# Mutating an antibody Fv against NAD kinase

The target is NAD kinase (nadK) from Syntrophomonas wolfei subsp. wolfei: MKIILVNNRFKENTEKKAQEIAGQLSALNVEVIIDNGLDEPYAGTVDFIMVLGGDGTMLRAARRYGQRAIPVLGVNMGTVGFLSNIEINELAEYLPLILREEYSLEARMMLEVAVFQQQSLLTRVFCLNELLLRSNSPRMLSFALEISGQKLEPYRGDGLIVSTTTGSTAYSLSAGGPIADPQLDAFIVTPVASHIINKRPLVVSPEREISLHLLEEREAIIGIDGQIKMDFGAENRVLIKRAPHPLLMVNLKAKPFFTSIDRSLQRQ

The starting Fv, with heavy chain (HC) and light chain (LC) each numbered sequentially: VH: EVQLVQSGAEVKKPGASVKVSCKASGYTFTNYWIHWVRQAPGQGLEWIGGINPSGGYTTYRRKFQGRVTMTADTSTSTVYMELSSLRSEDTAVYYCTRDFEGTYLVSPDYWGQGTLVTVSS VL: DVQVTQSPSSLSASVGDRVTITCRSSQSLADSYGDTFLSWYLHKPGKAPQLLIYGISNRFSGVPDRFSGSGSGTDFTLTISSLQPEDFATYYCLQGTHQPYTFGQGTKVEIK

Predicted starting complex, target first:
Amino acid sequence: MKIILVNNRFKENTEKKAQEIAGQLSALNVEVIIDNGLDEPYAGTVDFIMVLGGDGTMLRAARRYGQRAIPVLGVNMGTVGFLSNIEINELAEYLPLILREEYSLEARMMLEVAVFQQQSLLTRVFCLNELLLRSNSPRMLSFALEISGQKLEPYRGDGLIVSTTTGSTAYSLSAGGPIADPQLDAFIVTPVASHIINKRPLVVSPEREISLHLLEEREAIIGIDGQIKMDFGAENRVLIKRAPHPLLMVNLKAKPFFTSIDRSLQRQ
Amino acid sequence: EVQLVQSGAEVKKPGASVKVSCKASGYTFTNYWIHWVRQAPGQGLEWIGGINPSGGYTTYRRKFQGRVTMTADTSTSTVYMELSSLRSEDTAVYYCTRDFEGTYLVSPDYWGQGTLVTVSS
Amino acid sequence: DVQVTQSPSSLSASVGDRVTITCRSSQSLADSYGDTFLSWYLHKPGKAPQLLIYGISNRFSGVPDRFSGSGSGTDFTLTISSLQPEDFATYYCLQGTHQPYTFGQGTKVEIK
Repeated sequence: MKIILVNNRFKENTEKKAQEIAGQLSALNVEVIIDNGLDEPYAGTVDFIMVLGGDGTMLRAARRYGQRAIPVLGVNMGTVGFLSNIEINELAEYLPLILREEYSLEARMMLEVAVFQQQSLLTRVFCLNELLLRSNSPRMLSFALEISGQKLEPYRGDGLIVSTTTGSTAYSLSAGGPIADPQLDAFIVTPVASHIINKRPLVVSPEREISLHLLEEREAIIGIDGQIKMDFGAENRVLIKRAPHPLLMVNLKAKPFFTSIDRSLQRQ
Repeated sequence: EVQLVQSGAEVKKPGASVKVSCKASGYTFTNYWIHWVRQAPGQGLEWIGGINPSGGYTTYRRKFQGRVTMTADTSTSTVYMELSSLRSEDTAVYYCTRDFEGTYLVSPDYWGQGTLVTVSS
Repeated sequence: DVQVTQSPSSLSASVGDRVTITCRSSQSLADSYGDTFLSWYLHKPGKAPQLLIYGISNRFSGVPDRFSGSGSGTDFTLTISSLQPEDFATYYCLQGTHQPYTFGQGTKVEIK
């Protein structure tokens, strides 16, 4: 069995724990590739991905590996989140199940985001939670939203969020969007501080294509999962689609989403 | 082995432009951003901007916006930084460095040897 | 802009001394997921900067274990447990969380 161990090297004291876990796995004849997020994603064939950390580490792992249809397990390292399945102190208990492949998978929709300058593709990224368009100045944005070629009335305000259902509990929630069942496939389109009072969040079929562009020159930013930022101007356009593959999240321990919502949100 | 090799020292007059190159080797060029950092005499380090060689996406520190242009040539694994309308305060050693994450400056790990640009009349 | 201030600006020390350098930012360097992009560099005249520590406390490959980093939020520390002759240099912290990315003003470590 060959696994990738995704480590978060952007918090204090994570390296020793990652090496300890790698040692435990190696003692069970598991070939371990440690990914610290500093180098190219491992390109070779692996059976399983274990993510050591909270939601931020899982988001990075999803962007790096989510389109490869490999089972991904979130292992919480102390910070409560929505994307981990087991706690680090439970790993030894569940390790036999992992080795025997005795677990279920939950598919989580991802976004495919393509940013253009005029007609040229600048970059293409995948994300698990959301794309954010926001102003990078004190001035409001004026921007166009199109859904499968259908132009909505122009937006004015600080920006817009296009999230997955998984991302409904992240920035979209803070901006007034609904909490969505992460087992649903949908886009959630949430205005940020809209100057137009009647612009409501939209829930949109995952089969739609969403396009955004500015209607006047302003300094704006596209944010991806709160971790990637790109300058965005009047010459740019972004296209958002459902990614070709969902993230395949491993379920070893039951984590009832609905009974845990209030507890998880109170800790925010 | 990862290496970033920069072009040689330049002497320019005020108002001119300079174009510094940074040739990368020992890794997949398009998987890493290249950032530029300078140090003026007697001063600390100052971030200028960065480029993603895949697609050519750039970000610049606001004070350089309009005077700096970064480009990448994937066929030669080389990044260029051009600074125009040079002033005497642009006299500095200019470094290129790489970083995987790009939009955060996470761990610029390998640096070029530096290029001294001198602006004098 | 996020301001990053190092302390002290300079110090004199002997080989074998324990040296502590601090870096303080004007706002938290943790992102919304608690990830912190704070790194430390060693810089000698005529040479490129050398990465010592990234992500607060992680030594870069080949960096001796006498170098250690710690901190959180706005306050960070680089410690050299036993100063060696090759360690006399200027040290910089770098915050890479908030654009524009900013270096501390530097701490010059000189031989006594």

All structures and outcomes here are computed rather than measured, so read any effect on binding as a prediction.

1. The starting Fv is the first template, and it takes LC Asp35→Trp and LC Thr36→Leu. Asp35 hydrogen bonds to target Asn8, rests against Phe10 and forms a salt bridge with Arg60, while Thr36 pairs backbone to backbone with target Phe10. The design underperforms badly in silico and has no reliable binding pose. Replacing a small, paired acid with a bulky indole is the likely problem, though Leu36 may contribute.

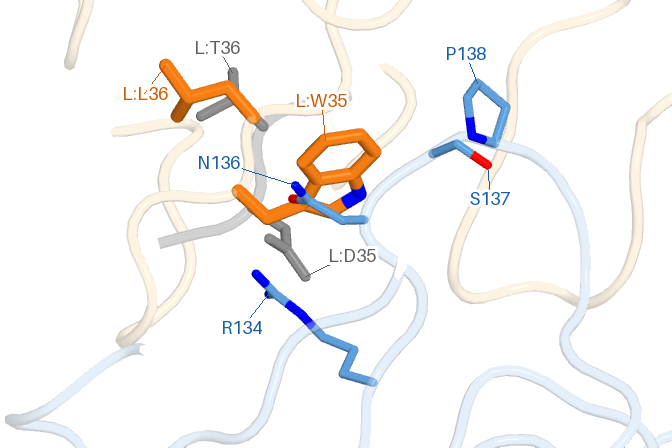
LC Asp35→Trp and Thr36→Leu, with the old binder overlaid on the new pose, old side chains gray, new ones orange, and target Arg134, Asn136, Ser137 and Pro138 blue. Throughout, dashed lines are the polar contacts of just the one model drawn; a bond that most other predictions lack is treated as absent in the text.

2. Next come HC Phe100→Tyr and LC Thr97→Asp. Phe100 lies against target Leu38, Asp39, Glu40, Pro41 and Arg64, whereas Thr97 has no stable contact. The pair slightly outperforms the template in silico and is carried forward. Tyr100 keeps target Asp39 through Pro41, Asp97 stays unengaged, and HC Arg98 gains a salt bridge to target Asp39. A more polar ring may suit this acidic loop, but neither mutation is isolated.

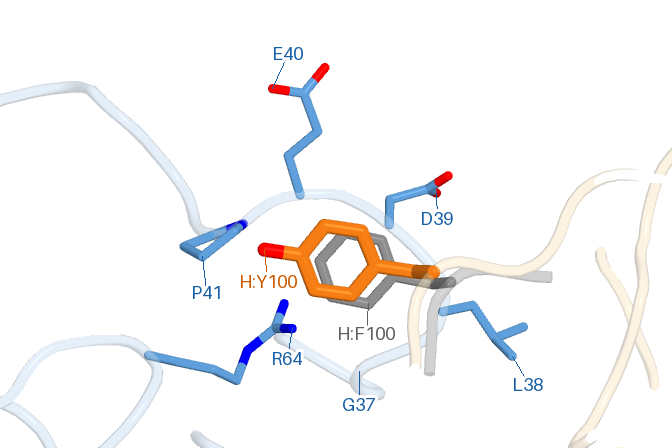
HC Phe100→Tyr beside target Gly37 through Pro41 and Arg64.

3. HC Thr28→Lys changes a residue that now only grazes target Glu40, and LC Asp97→Thr reverts one with no partner. This design probably underperforms in silico. Lys28 also just grazes the glutamate, so the opposite charges yield no salt bridge, and HC Thr103 loses contact with target Met230.

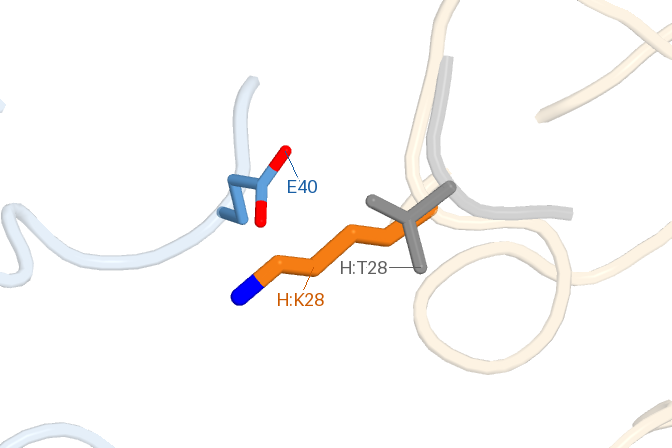
HC Thr28→Lys near target Glu40.

4. HC Ser54→Tyr is paired with LC Asp97→Thr, neither old residue having a steady hold on the target. In silico the result is about level with the template, which stays. Tyr54 reaches target Thr123, but HC Thr103 leaves target Met230 and LC Phe60 leaves target Leu38, so gains and losses may cancel.

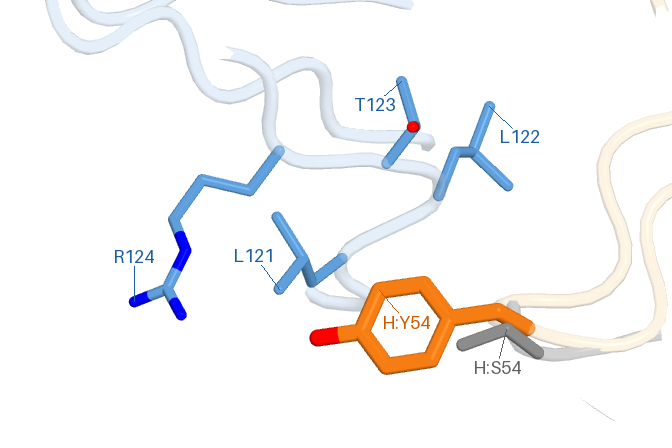
HC Ser54→Tyr with target Leu121 through Arg124.

5. HC Val106→Tyr alone enlarges a CDR-H3 residue that sits against target Phe10. It underperforms by a wide margin in silico, and the Fv cannot be placed with confidence. The ring's size or its hydroxyl may be hard to accommodate in this nonpolar spot.

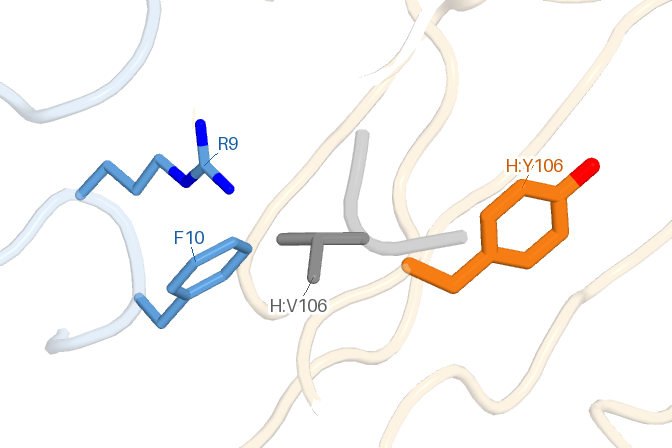
HC Val106→Tyr near target Arg9 and Phe10.

6. Three aromatics change together: HC Tyr32→Asn, HC Tyr57→Thr and LC Phe37→Leu. Tyr32 hydrogen bonds to target Asp39 and the Glu40 backbone, Tyr57 covers target Leu122, Met230 and Asp231, and Phe37 touches target Phe10. The design heavily underperforms in silico, with no dependable pose. Smaller side chains presumably strip packing from separate patches, though the blame cannot be divided among them.

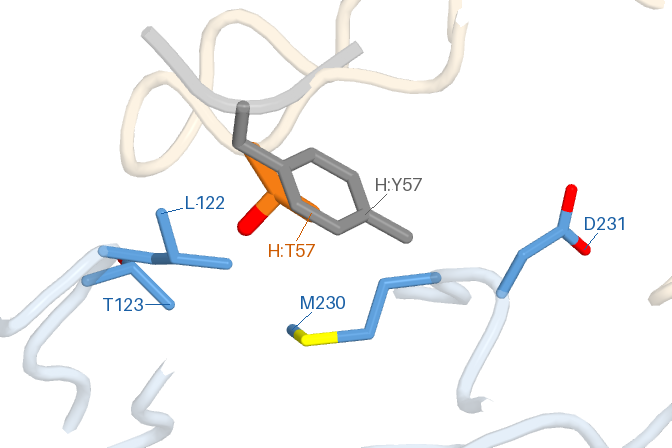
HC Tyr57→Thr with target Leu122, Thr123, Met230 and Asp231.

7. HC Ser107→Asp puts an acid where serine only brushes target Arg9 and Leu38. It outperforms in silico and becomes the template. Asp107 lies against Arg9 and forms a salt bridge with it, a plausible source of the gain. Elsewhere, LC Asn58 trades its hydrogen bond to the target Arg9 backbone for bonds to the Lys11 and Thr14 backbone.

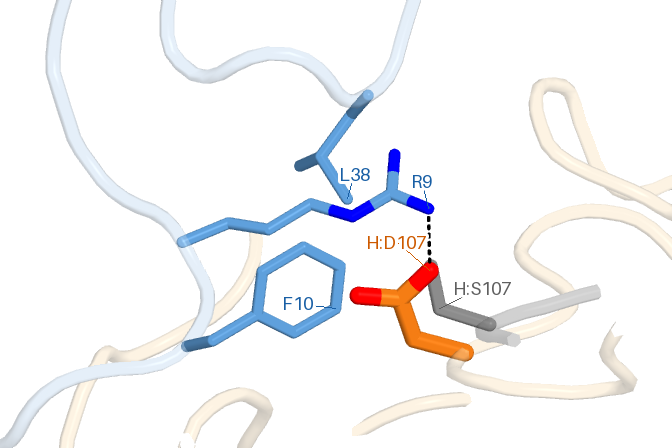
HC Ser107→Asp beside target Arg9, Phe10 and Leu38.

8. HC Asp107→Ala removes the acid paired with target Arg9, while LC Ser32→Asp and LC Asp97→Thr alter residues without stable contacts. The design roughly ties in silico, leaving the template unchanged. Ala107 merely skims target Leu38, but Asp32 hydrogen bonds to target Tyr171 and HC Arg62 pairs with target Glu219. These additions may offset the lost salt bridge.

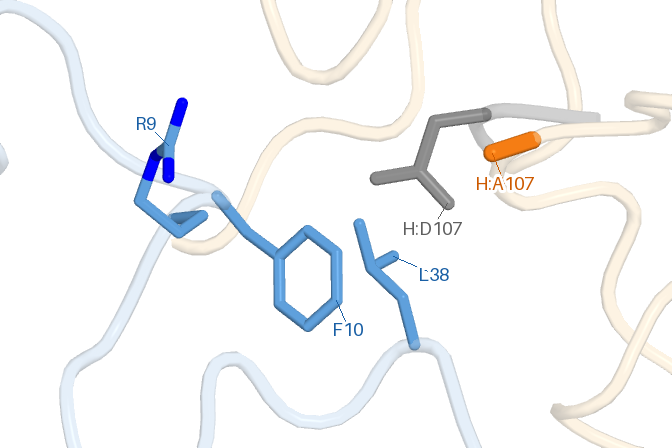
HC Asp107→Ala beside target Arg9, Phe10 and Leu38.

9. HC Asp107→Gln swaps the same partner of target Arg9 for a longer, neutral amide. In silico it underperforms severely, and no trustworthy pose emerges. Lost charge seems an incomplete explanation, since serine and alanine both allow a defined complex. More likely, glutamine is too long for the space.

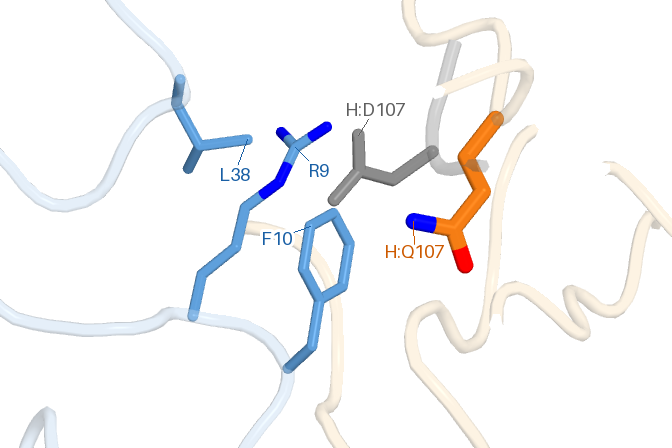
HC Asp107→Gln beside target Arg9, Phe10 and Leu38.

10. LC Gly34→Ser comes with HC Asp107→Ser and LC Asp97→Thr. The Gly34 backbone hydrogen bonds to target Lys11, Asp107 pairs with target Arg9, and Asp97 has no partner. The combination underperforms in silico. Both interactions disappear, as does a salt bridge from LC Asp35 to target Lys11. Glycine may allow a loop shape that serine disfavors, but losing Asp107 could also account for the drop.

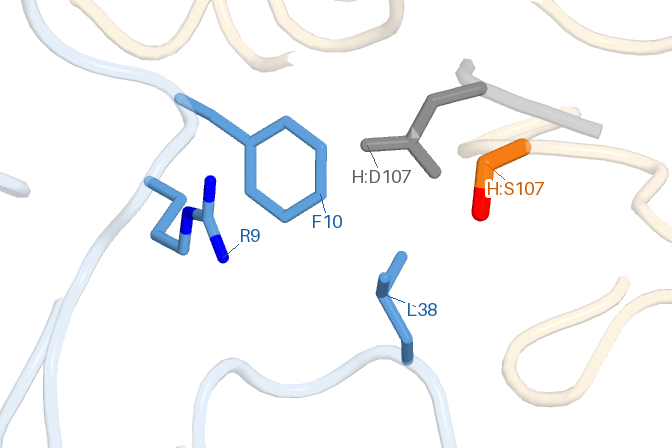
HC Asp107→Ser with target Arg9, Phe10 and Leu38.

11. HC Thr28→Arg replaces a residue that hydrogen bonds to target Glu40 in this template. Alongside it, HC Asp107→Ser removes the partner of target Arg9, and LC Asp97→Thr changes an unengaged position. The design underperforms sharply in silico. Arg28 hardly reaches Glu40, and LC Gly34 and Asn58 lose their bonds to target Lys11. As with lysine, a long basic side chain seems unable to use the nearby acid, although the reversions cloud its share.

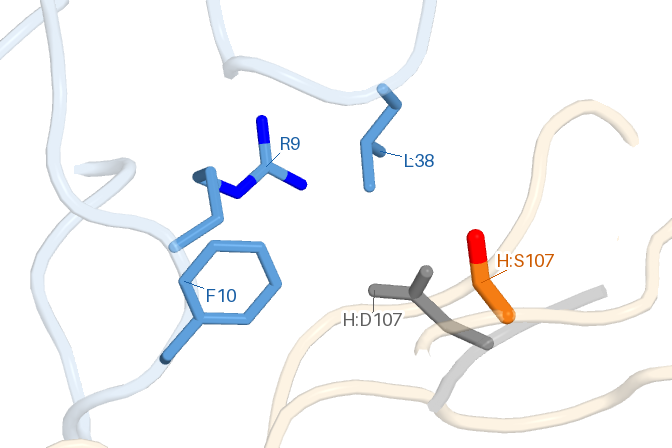
HC Asp107→Ser near target Arg9, Phe10 and Leu38.

12. LC His98→Asp joins HC Asp107→Ser and LC Asp97→Thr. Of the old residues, only Asp107 steadily engages the target, at Arg9. The template outperforms this design in silico. LC Asp98 finds no partner, and HC Arg98 loses its salt bridge to target Asp39. The new acid apparently offers nothing to replace the pairing with Arg9.

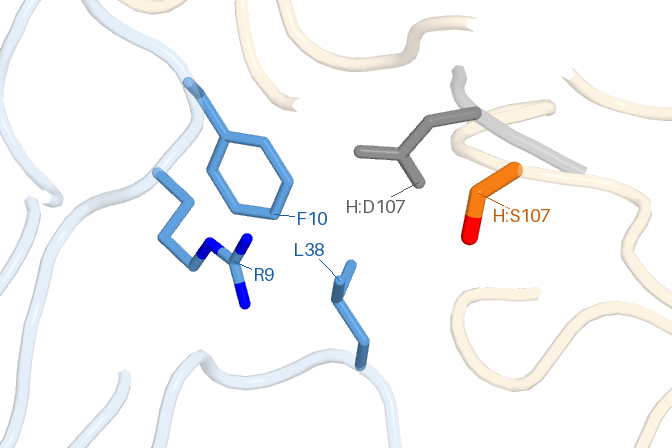
Target Arg9, Phe10 and Leu38 around HC Asp107→Ser.

13. HC Gly102→Asp adds a side chain at a CDR-H3 position with no lasting target contact. The mutation outperforms in silico and enters the template. Asp102 leans on target Ile228 without forming a salt bridge, so any benefit may come from added packing or a less flexible loop.

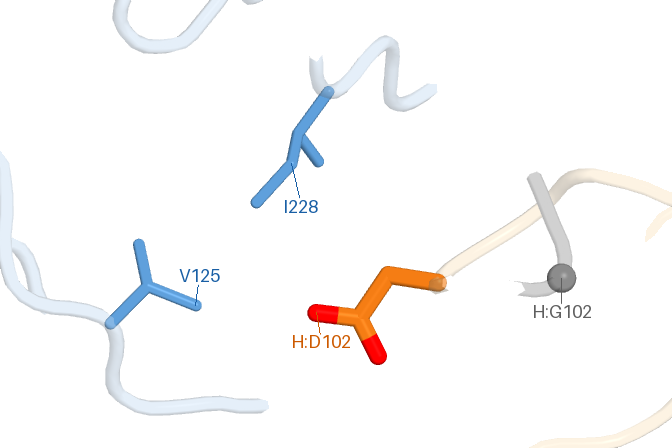
HC Gly102→Asp with target Val125 and Ile228.

14. HC Val106→Phe arrives with three reversions: HC Asp102→Gly, HC Asp107→Ser and LC Asp97→Thr. Val106 touches target Phe10, Asp102 touches target Ile228, Asp107 engages target Arg9 and Leu38, and Asp97 is free. The design outperforms in silico and takes over as the template. Phe106 has no steady target contact, yet HC Tyr57 gains target Thr123, and HC Thr59 and Tyr104 hydrogen bond to target Asp231 and Gln227, respectively. The ring may brace CDR-H3 from within, though it is not tested alone here. Its fit suggests that tyrosine's problem in design 5 is the hydroxyl more than the size.

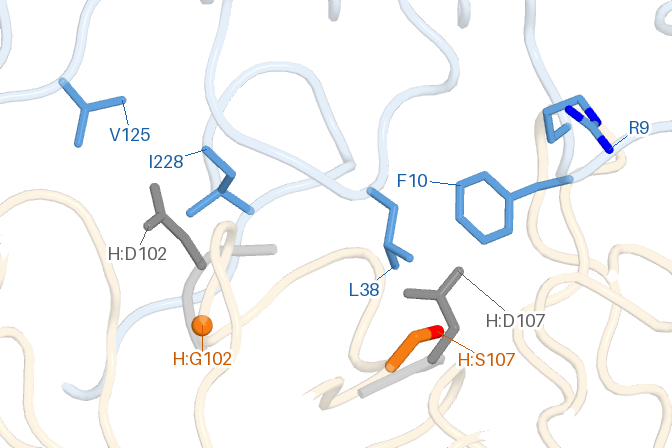
HC Asp107→Ser and Asp102→Gly with target Arg9, Phe10, Leu38, Val125 and Ile228.

15. HC Asn31→Arg is combined with HC Phe106→Val. Asn31 hydrogen bonds to target Glu40, and Phe106 has no regular partner on the target. In silico the pair greatly underperforms and gives no credible pose. Arginine may be too long to reproduce asparagine's bond, but the loss of the phenyl ring could matter as well.

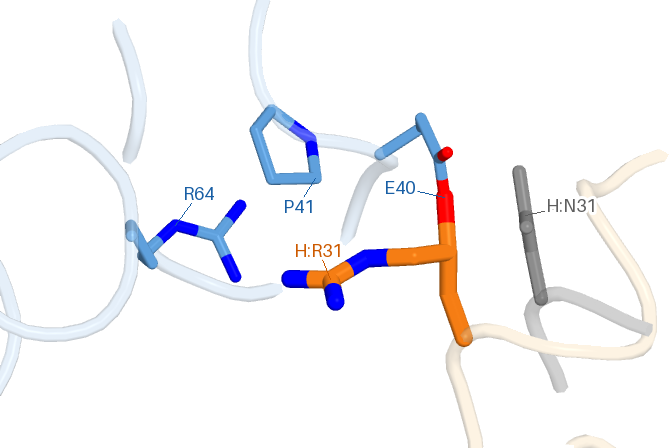
HC Asn31→Arg near target Glu40, Pro41 and Arg64.

16. HC Gly102→Asp is now made on the Phe106 template, where the glycine again lacks a stable contact. This time it underperforms in silico. Asp102 meets target Ile228 as before, but HC Tyr57 loses target Thr123 and HC Thr59 loses target Asp231. Both contacts are gains from design 14, which may explain why the same mutation helps the earlier template and hurts this one.

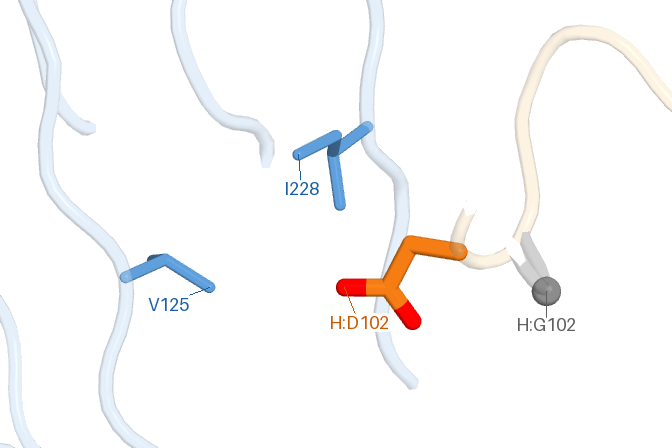
HC Gly102→Asp near target Val125 and Ile228.

17. HC Phe106→Gly deletes a side chain that makes no consistent target contact. The design underperforms dramatically in silico. Gly106 only brushes target Phe10, while HC Tyr57 and Thr59 lose their bonds to target Asp231 and HC Arg62 parts from target Glu219. Such indirect losses fit a structural role for the ring, with glycine perhaps leaving a cavity and a looser loop.

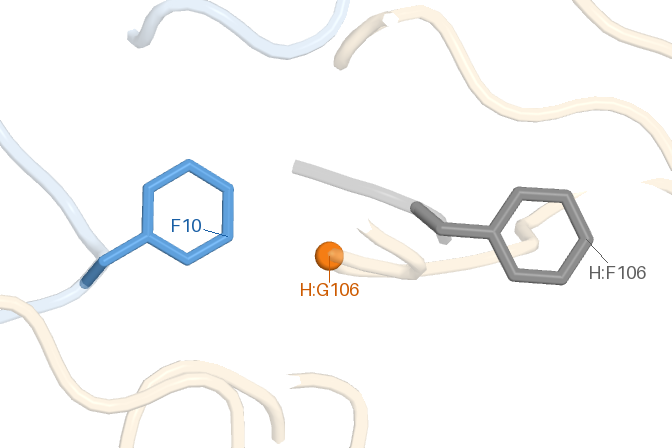
HC Phe106→Gly beside target Phe10.

18. LC Tyr33→Trp accompanies HC Phe106→Val. Tyr33 nestles against target Gly56, Leu59 and Gln227 and hydrogen bonds with Lys11 and Asp225, while Phe106 has no steady contact. The design strongly underperforms in silico. Trp33 keeps those interactions and adds target Asp55, Val106 stays unengaged, and HC Tyr57 loses target Thr123. The contacts do not explain so large a drop, and either mutation could be responsible.

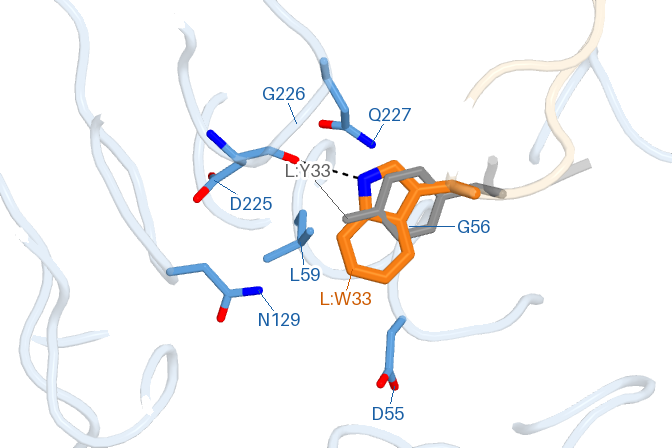
LC Tyr33→Trp among target Asp55, Gly56, Leu59, Asp225 and Gln227.

19. HC Gly102→Asp and LC Ser32→Asp put acids at two positions without stable contacts. Together they underperform in silico. Asp32 hydrogen bonds to target Tyr171, but Asp102 finds no steady partner, and HC Tyr57, Thr59 and Arg62 lose target Thr123, Asp231 and Glu219, respectively. The resemblance to design 16 suggests a cost from Asp102 that the new bond cannot repay.

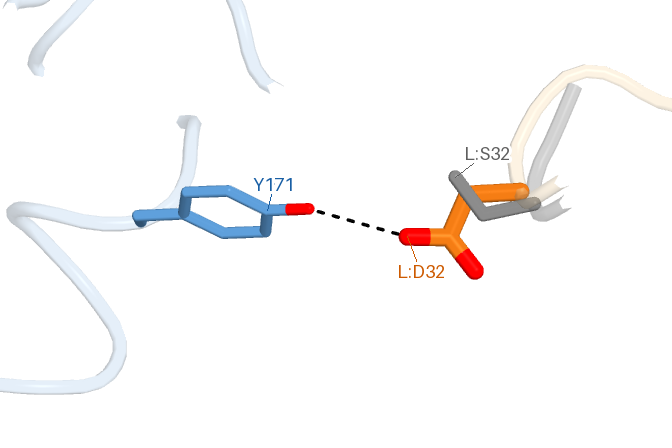
LC Ser32→Asp with target Tyr171.

The best overall is design 14: VH: EVQLVQSGAEVKKPGASVKVSCKASGYTFTNYWIHWVRQAPGQGLEWIGGINPSGGYTTYRRKFQGRVTMTADTSTSTVYMELSSLRSEDTAVYYCTRDYEGTYLFSPDYWGQGTLVTVSS VL: DVQVTQSPSSLSASVGDRVTITCRSSQSLADSYGDTFLSWYLHKPGKAPQLLIYGISNRFSGVPDRFSGSGSGTDFTLTISSLQPEDFATYYCLQGTHQPYTFGQGTKVEIK

It differs from the start only by HC Phe100→Tyr and HC Val106→Phe, yet far outperforms it in silico and has a confidently predicted interface.

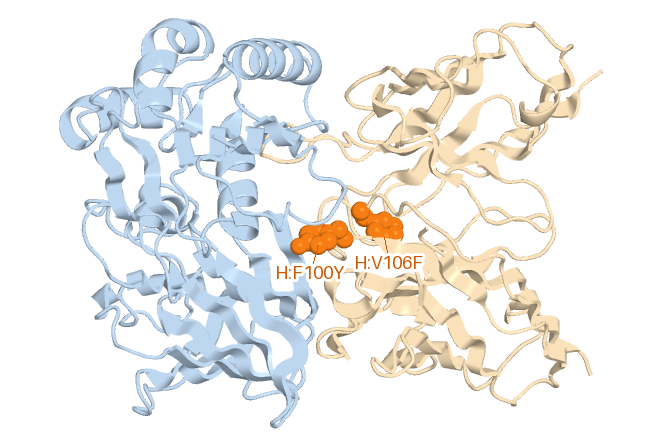
The final complex, with the target pale blue, the binder pale orange, and the side chains from HC Phe100→Tyr and Val106→Phe as orange spheres.

Against this target, the predictions favor holding several patches at once. The acidic target loop at Asp39 and Glu40 takes hydrogen bonds from HC Asn31 and Tyr32, a ring at HC 100 and a salt bridge from HC Arg98. Target Phe10 is surrounded by HC Leu105, LC Phe37 and LC Tyr54, with LC Asp35, Thr36 and Asn58 hydrogen bonding along the same loop. The target strand from Gln227 to Asp231 suits hydroxyl-bearing residues, namely HC Tyr57, Thr59, Thr103 and Tyr104 and LC Tyr33. HC Arg62 and Glu101 add salt bridges to target Glu219 and Arg64.

Behind these contacts, the predictions favor a nonpolar ring at HC 106, with glycine at HC 102 once that ring is present. HC 107 is best kept short, and aspartate there helps on a Val106 template. They disfavor tyrosine or glycine at HC 106 and glutamine at HC 107. Judging from combined mutations, they also argue against long basic residues at HC 28 or 31, bulky replacements at LC 35 and 36, and removing several interface aromatics together. A new contact alone does not assure better predicted binding, so check what each mutation costs the rest of the interface.